# Reading the interface of a minibinder and a cyclic nucleotide-binding protein

Target, a bacterial cyclic nucleotide-binding domain-containing protein: MCQSRLSMLQNMPIFGGIREDILEFILKTAEMITISAGEYFFHEHDAGNSLFVLEQGRAAVTKLWKNREYVLTELHDGDCFGEMALIDLGPRTASVVALNVCTAIKLSCGTIFGIYKKDIEQFTMIQMNMGREVSRRLRKMDEQSFQARVEANEFPLRPL

Starting minibinder, 64 residues: MEEISFASLRFLFNLYVRASKYGDDAEGMSREEMEEILEEALGYEDEDVRELAEYKLRYLEENR

Computed backbone of the complex, before any changes:
């Protein structure tokens, strides 16, 4: 019935190793949203209790500095975002704005509690998948920071 | 095998606190349910999980 969509979702990093019955539960209980180009999923400093999985489209992670909005990174099909607020209990650390028409799955705490109640191992898999996504982004940001410092010839541990 | 891991218990607790702070408790996990999960974890074989459960139960008591 939803076989092609379920297969597509299973290929997304956040849903790696997640069974079809759990994905069906997610699709039944999570909110499916559509965001127009230029509209925001959320703003920096907002309270938030949901994470998002970008099903289709492009979005930008941004921060304000001196009344100008700067792009930190772009998000594409299969990326999750908004997860930091669930991990560290703080407000949104950045804004997320749609660059074109986006469709996304909004996973509430209630949906995630529902996964826990259905199957603890699948709940653990979601948590592990989120951790891997955070780690991947941290490594990407470290590499970007390294390249910028090399270009500026900053902080060499030892001279050549 | 039915025992929740340290990382998953910490994540579950953080979700509960987040939901209680910025959401509705009726969103699928009551304080009583969370306390029962933590109390069960006090009997786990993994000492780190037991310590986490004890600390989080204290947090709940202090933040009634």
């Amino acid at each position: 019935m939803c076989q092609s969509r379920l297969s597509m979702l299973q290929n997304m990093p956040i849903f790696g190793g997640i069974r079809e019955d759990i994905l069906e539960f997610i699709l039944k209980t999570a909110e499916m949203i559509t965001i127009s180009a230029g509209e925001y999923f959320f703003h920096e400093h907002d309270a938030g209790n949901s994470l998002f999985v970008l099903e289709q489209g492009r979005a930008a992670v941004t921060k304000l500095w001196k009344n100008r909005e700067y792009v930190l990174t772009e998000l594409h099909d299969g990326d999750c975002f908004g997860e930091m607020a669930l991990i560290d209990l703080g407000p949104r650390t950045a804004s997320v704005v749609a660059l074109n028409v986006c469709t996304a799955i909004k996973l509430s705490c209630g949906t995630i509690f529902g996964i826990y109640k259905k199957d603890i191992e699948q709940f653990t898999m979601i948590q592990m998948n989120m951790g891997r996504e955070v780690s991947r982004r941290l490594r990407k940001m470290d590499e970007q920071s390294f390249q910028a410092r090399v270009e500026a010839n900053e902080f060499p541990l030892r001279p050549l | 095998m039915e025992e929740i891991s340290f990382a998953s218990l910490r994540f579950l607790f953080n979700l509960y606190v987040r939901a209680s702070k910025y959401g509705d408790d009726a969103e699928g996990m009551s304080r009583e349910e969370m306390e029962e999960i933590l109390e069960e974890a006090l009997g786990y074989e993994d000492e780190d999980v037991r310590e986490l459960a004890e600390y989080k139960l204290r947090y709940l008591e202090e933040n009634r």

The binder's first helix lies across a largely helical site, running from the target's Phe123 and Gln127, past Phe113, to loops bearing Asn49 and Leu89. A binder loop and second helix approach the target's Tyr116 and Lys117. Below, residues numbered under 40 are the binder's, and the rest the target's.

All structures and binding effects here are computed estimates, not measurements. The starting design is our first running best.

## p.Met1Asn + p.Phe11Asn

Met1 has no lasting target contact; Phe11, in the first helix, rests against Phe123, Gln127 and Met130. Are these changes likely to reinforce the interaction?

No, it is predicted to weaken. Asn1 stays free, while Asn11 hydrogen-bonds to Gln127, probably a poor exchange for covering a greasy patch.

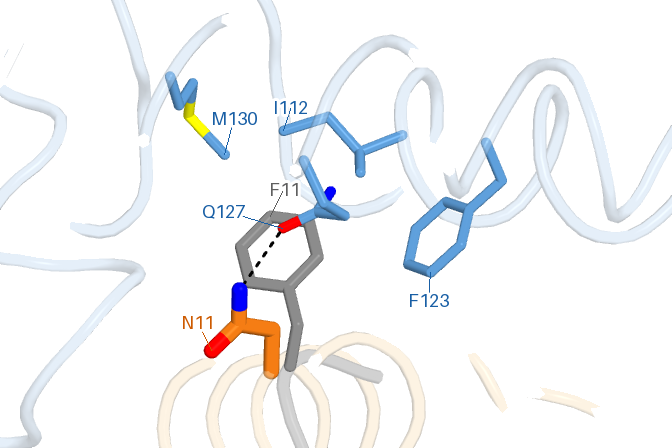
Close-up of p.Phe11Asn with target Phe123, Gln127 and Met130, showing the old side chain gray, the new orange and target residues blue. Throughout, dashed lines are the polar contacts of just the one model drawn; the text goes by what most predictions agree on, which may be fewer bonds.

## p.Ala19Val + p.Tyr22Ile + p.Glu27Asp

Ala19 touches Cys109 and Phe113, Tyr22 touches Ala47, and the loop's Glu27 grazes Ser108 and Gly110. True or false: predicted binding changes very little.

False; it deteriorates sharply. The mutant cannot be placed reliably, so any explanation is tentative, but valine may crowd alanine's spot.

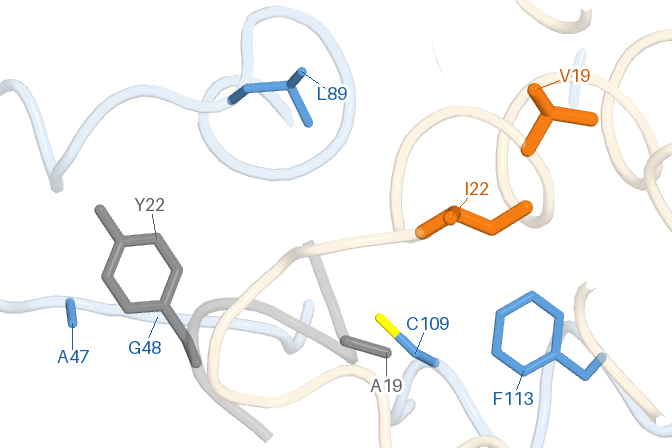
p.Tyr22Ile + p.Ala19Val, laid onto the earlier pose, near target Ala47, Cys109 and Phe113.

## p.Ile4Leu + p.Ser8Thr + p.Arg18Phe

Ile4 touches Tyr116; Ser8 meets Phe123 and hydrogen-bonds to Thr124. Arg18 hydrogen-bonds to the backbone of Gly48, Ala85, Leu89 and Gly90. Is binding preserved?

Yes, essentially, in the prediction. Leu4 shifts to Ile120, Thr8 keeps serine's contacts, and Phe18 nestles among residues including Leu86, Leu89 and Cys109. Nonpolar contact may offset the lost hydrogen bonds. Without a gain, the running best stays.

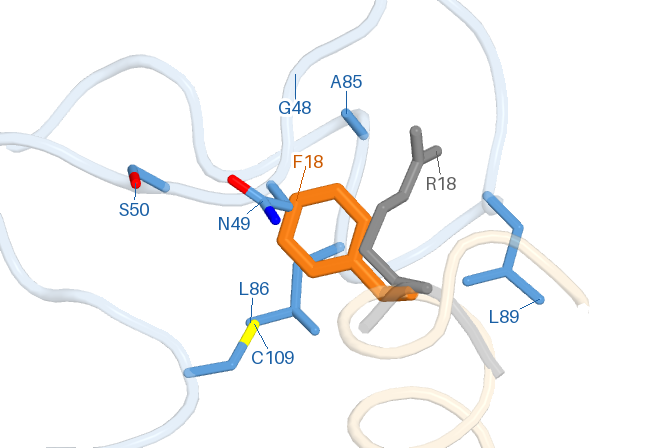
p.Arg18Phe among target Asn49, Leu86, Leu89 and Cys109.

## p.Asn14Pro + p.Leu15Gly + p.Tyr22Asp

Asn14 hydrogen-bonds to Ile87's backbone, Leu15 sits among Leu86, Ile112, Phe113 and Phe123, and Tyr22 meets Ala47. Is binding tightened or loosened?

Greatly loosened, by the look of the model, which finds no dependable arrangement. Proline and glycine both destabilize helices, and glycine probably leaves a hydrophobic hollow empty.

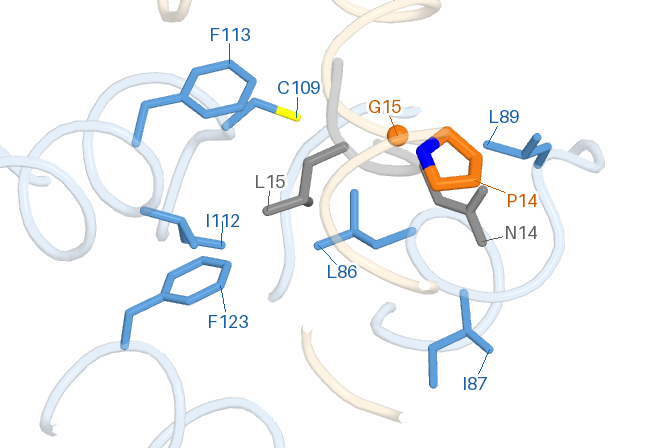
p.Leu15Gly + p.Asn14Pro, laid onto the earlier pose, near target Leu86, Ile87 and Phe113.

## p.Ser8Gln + p.Ile37Leu

Ser8 contacts Phe123 and Thr124; Ile37, in the second helix, leans on Tyr116. Before anyone orders this mutant, do the changes hurt?

Yes, predicted binding suffers. Gln8 still bonds to Thr124 but leaves Phe123, and Leu37 only skims Tyr116. Ile4, Leu15 and Ala19 also lose aromatic contacts, suggesting a poorer overall seating.

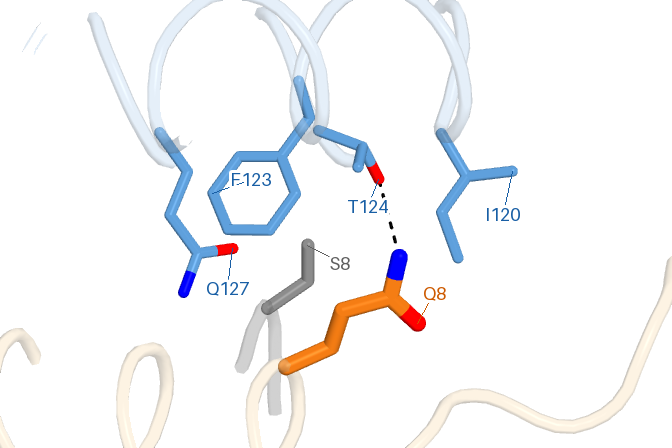
p.Ser8Gln beside target Phe123, Thr124 and Gln127.

## p.Phe11Met + p.Ala19Met + p.Met29Tyr

Phe11 covers the Phe123 patch, Ala19 meets Cys109 and Phe113, and the loop's Met29 touches Phe113 and Tyr116. May I ask whether these changes reduce the binder's hold?

Yes, the modelled hold is reduced. Both new methionines keep their predecessors' partners, and Tyr29 bonds to the backbone of Gly110 and Gly114. However, hydrogen bonds from Ser8 to Thr124 and Gly28 to Lys117 disappear; added bulk may shift the binder.

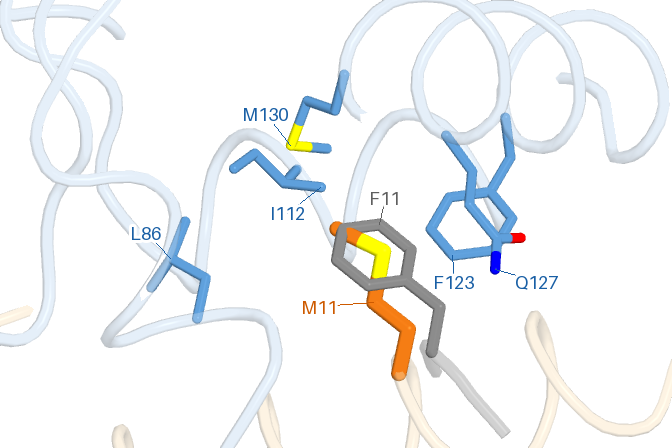
p.Phe11Met against target Phe123, Gln127 and Met130.

## p.Phe11Ile + p.Tyr22Leu + p.Glu33Tyr

Phe11 lies on Phe123, Gln127 and Met130, Tyr22 on Ala47, and the second helix's Glu33 forms a salt bridge with Lys117. Is the interaction likely to be reinforced?

No, it is predicted to be badly undermined, and the binder's placement becomes uncertain. Tyrosine cannot supply the salt bridge, though either other change could be responsible.

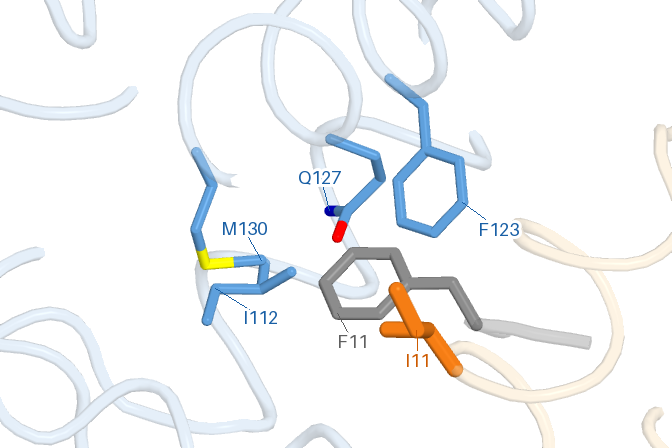
p.Phe11Ile with target Ile112, Phe123, Gln127 and Met130.

## p.Leu15Phe + p.Arg18Phe

Leu15 occupies the hollow by Ile112 and Phe113, while Arg18 bonds to the target's loop backbone. True or false: this pair makes little difference.

False; computed binding falls steeply, leaving no trustworthy complex. Phe18 was tolerated in other company, so suspicion falls on an oversized Phe15, or on neighboring rings crowding each other.

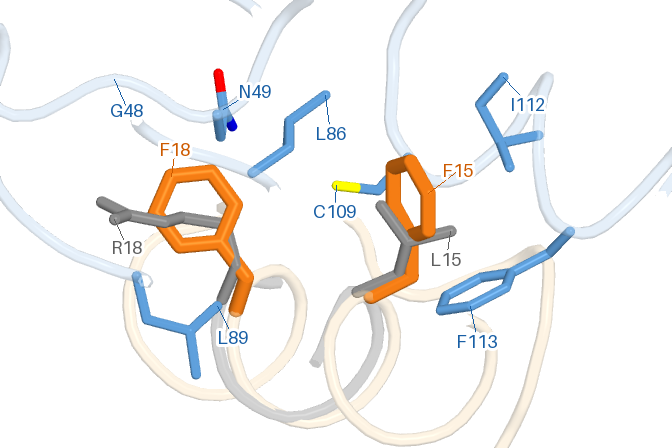
p.Arg18Phe + p.Leu15Phe near target Leu86, Leu89, Ile112 and Phe113.

## p.Phe11Leu + p.Tyr22Gln + p.Met29Pro

Phe11 contacts Phe123, Gln127 and Met130; Tyr22 contacts Ala47; Met29 contacts Phe113 and Tyr116. Does binding survive?

It is predicted to improve greatly, and this mutant becomes the running best. Leu11 keeps phenylalanine's partners, Gln22 moves to Asn49, and Pro29 retains Phe113. Asn14 gains a bond to Leu86's backbone, and Leu15 trades Phe123 for Cys109. Perhaps smaller side chains seat the helix better while proline steadies the loop; the credit cannot be divided.

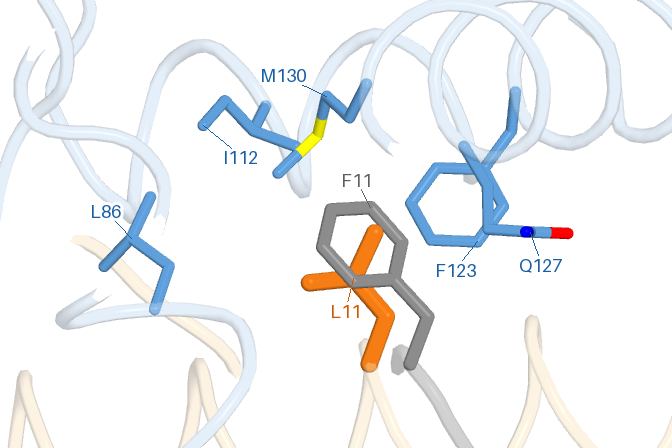
p.Phe11Leu against target Leu86, Phe123, Gln127 and Met130.

## p.Leu11Phe + p.Arg18Tyr + p.Gln22Asn

Leu11 covers the Phe123 patch, Arg18 bonds to the target's loops, and Gln22 rests on Asn49. Tighter or looser?

Much looser, the prediction says. Phe11 adds Ile112, but Tyr18 lacks arginine's backbone bonds and Asn22 only brushes Asn49. The shorter amide may fall short, and the rings may disturb the seating.

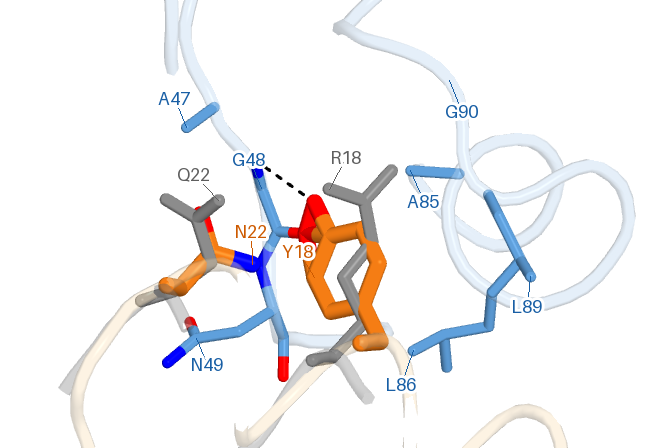
p.Arg18Tyr + p.Gln22Asn beside target Gly48, Asn49 and Leu89.

## p.Ala7Thr + p.Leu12Glu

In the first helix, Ala7 touches Gln127, and Leu12 lies among Phe113, Tyr116 and Phe123. Would ordering this mutant cost us binding?

Yes, heavily, according to the model, which no longer settles on a position. Burying a negative charge among aromatic rings is the likeliest cause.

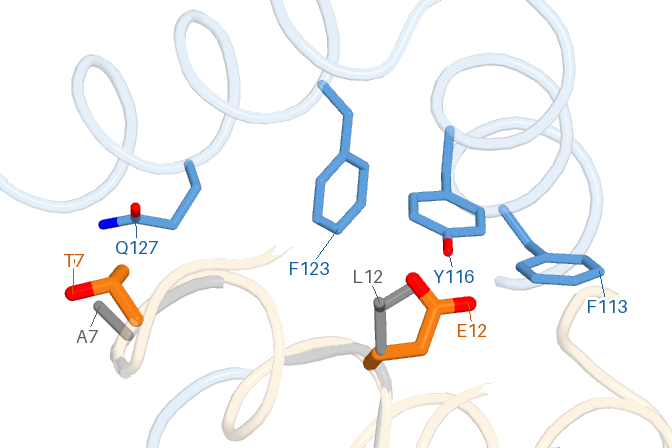
p.Leu12Glu + p.Ala7Thr, laid onto the earlier pose, near target Phe113, Tyr116, Phe123 and Gln127.

## p.Arg18Thr + p.Met34Ala

Arg18 still bonds to the backbone of Gly48, Ala85, Leu89 and Gly90; Met34, in the second helix, makes no persistent target contact. Do you suppose the hold is reduced?

No, the predicted hold becomes firmer, and both changes enter the running best. Thr18 touches Asn49 and Cys109; Ala34 stays off the target. The contacts do not explain the gain, although confining a long, charged arginine may have cost more than its bonds repaid.

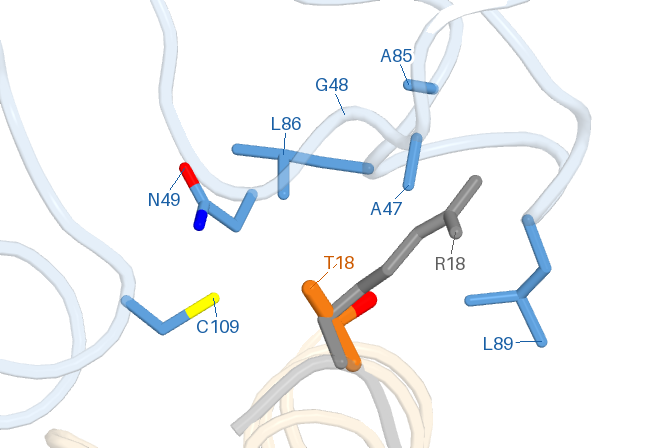
p.Arg18Thr near target Asn49, Leu89 and Cys109.

## p.Ala7Gly + p.Leu11Ile + p.Ile37Phe

Ala7 meets Gln127, Leu11 spans Phe123, Gln127 and Met130, and Ile37 touches Phe113 and Tyr116. Should we expect a reinforced interaction?

No, expect a weaker one. Gly7 loses contact, Ile11 exchanges Gln127 and Met130 for Ile87, and Phe37 leaves Tyr116. Isoleucine, branching nearer the backbone, may fit this patch less well than leucine.

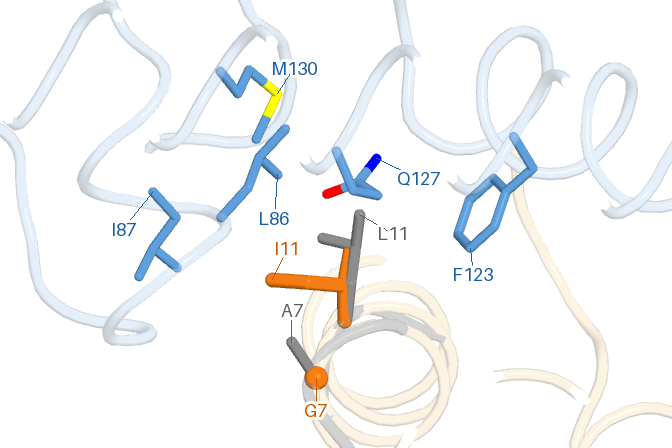
p.Leu11Ile + p.Ala7Gly near target Ile87, Phe123, Gln127 and Met130.

## p.Val17Tyr + p.Gln22Leu + p.Glu33Leu

Val17 touches Leu89, Gln22 touches Asn49, and Glu33 meets Phe113 while pairing with Lys117. True or false: binding hardly moves.

False; predicted binding deteriorates severely, with no credible docking. The leucines remove polar groups facing polar partners, and tyrosine may be too large; any of these could matter.

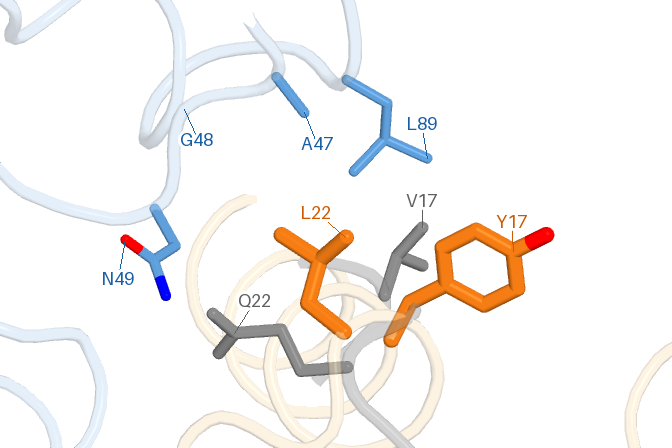
p.Gln22Leu + p.Val17Tyr near target Asn49 and Leu89.

## p.Ala7Ser + p.Glu27Tyr

Ala7 rests on Gln127. Glu27 now hydrogen-bonds to Ser108 and, backbone to backbone, to Gly110. Is binding preserved?

No, it is predicted to decline. Ser7 keeps its partner, but Tyr27 makes only glancing contact, so losing the loop's bonds is a plausible cause.

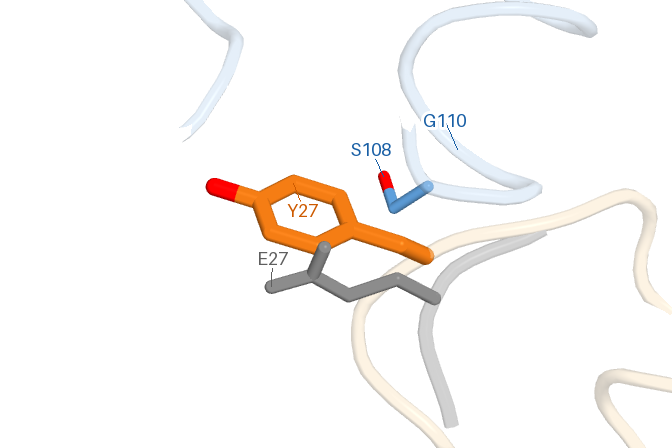
p.Glu27Tyr beside target Ser108 and Gly110.

## p.Ala7Tyr + p.Ala19Asp + p.Glu27Gln

Ala7 contacts Gln127, Ala19 now just brushes Cys109, and Glu27 bonds to Ser108 and Gly110. Does binding tighten or loosen?

It loosens, by the model's account. Tyr7 stays on Gln127, and Asp19 presses a charge against Cys109. Even the similarly shaped Gln27 loses the loop's bonds, hinting that Ser108 prefers an acidic partner.

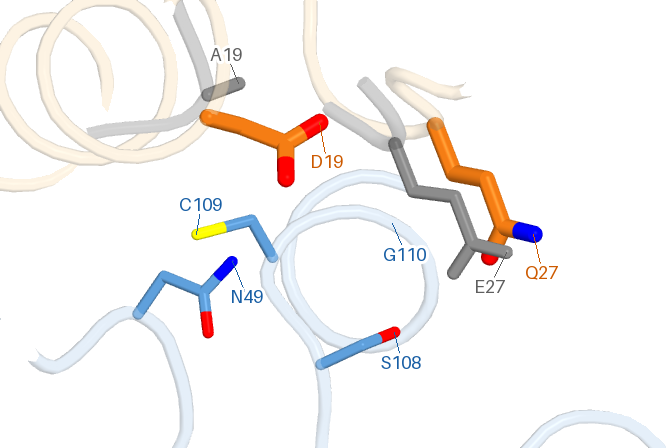
p.Glu27Gln + p.Ala19Asp near target Ser108, Cys109 and Gly110.

## p.Met1Ser + p.Thr18Ile + p.Gly28Ala

Met1 remains free, Thr18 touches Asn49 and Cys109, and the loop's Gly28 skims Cys109, Gly110 and Phe113. Before we order, is there any harm to binding?

No, the changes are predicted to help, and they join the running best. Ser1 is also free, Ile18 adds Leu86 and Leu89, and Ala28 settles on Cys109, probably improving the nonpolar fit. Glu27 loses its hydrogen bonds, but Asp25 now bonds to Gly110's backbone, perhaps compensating.

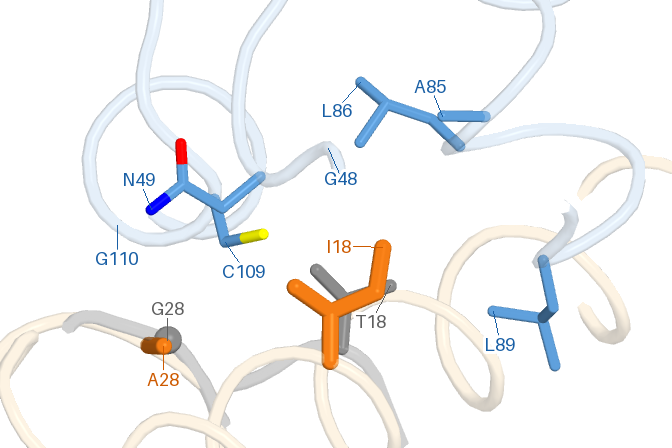
p.Thr18Ile + p.Gly28Ala with target Leu86, Leu89 and Cys109.

## p.Glu2Pro + p.Val17Ile

Glu2, near the binder's tip, touches Ile120 and lies close to the like-charged Glu121; Val17 contacts Leu89. Might these changes reduce the hold?

No, the computed hold is about the same, and the running best stands. Pro2 and Ile17 keep the same nonpolar partners. Any repulsion from Glu121 was presumably minor.

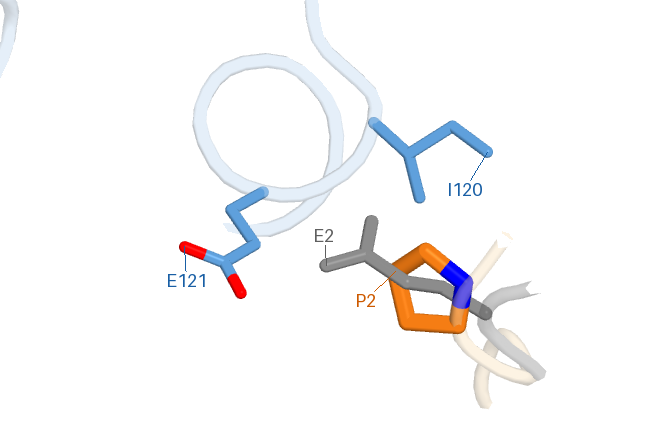
p.Glu2Pro beside target Ile120 and Glu121.

## p.Ser8Thr + p.Leu15Val + p.Pro29Asn

Ser8 touches Phe123 and bonds to Gln127, Leu15 contacts Cys109, Ile112 and Phe113, and Pro29 lies on Phe113. Is reinforcement likely?

No, the predicted interaction is greatly undermined. Thr8 keeps serine's contacts, but Val15 no longer reaches Ile112 and Asn29 leaves the target. Those nonpolar losses probably outweigh a regained salt bridge between Glu33 and Lys117.

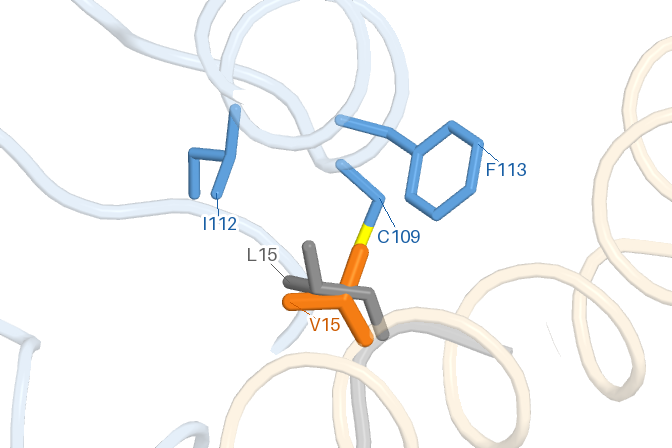
p.Leu15Val with target Cys109, Ile112 and Phe113.

## What this target wants

The overall best carries p.Met1Ser + p.Phe11Leu + p.Arg18Ile + p.Tyr22Gln + p.Gly28Ala + p.Met29Pro + p.Met34Ala. It is predicted to bind far better than the start, with a confidently modelled interface.

Its sequence: SEEISFASLRLLFNLYVIASKQGDDAEAPSREEAEEILEEALGYEDEDVRELAEYKLRYLEENR

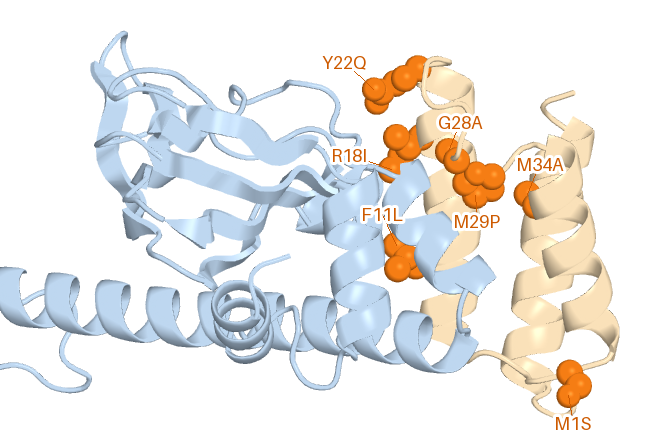
The final complex, target pale blue and binder pale orange, with side chains that differ from the start as orange spheres.

The predictions favor a medium-sized aliphatic face on the binder's first helix: Leu11 on the target's Phe123 and Met130, Leu12 among its aromatic rings, Leu15 against Ile112 and Phe113, and Ile18 beside Leu86 and Leu89. Around that face they favor small residues at 7, 8 and 19. Ala28 on Cys109, and Pro29 and Ile37 on Phe113, extend the nonpolar contact.

At the edges, they favor polar side chains that can reach their partners: Asn14 to the backbone of Leu86 and Ile87, Gln22 to Asn49, and Asp25 to Ser108 and Gly110, with glutamate retained at 27 and 33.

They disfavor charge at 12 or 19, a polar residue at 11, a larger or smaller one at 15, helix breakers within the first helix, and aliphatic residues at 22. Because every mutant combines changes, these preferences remain inferences about individual positions.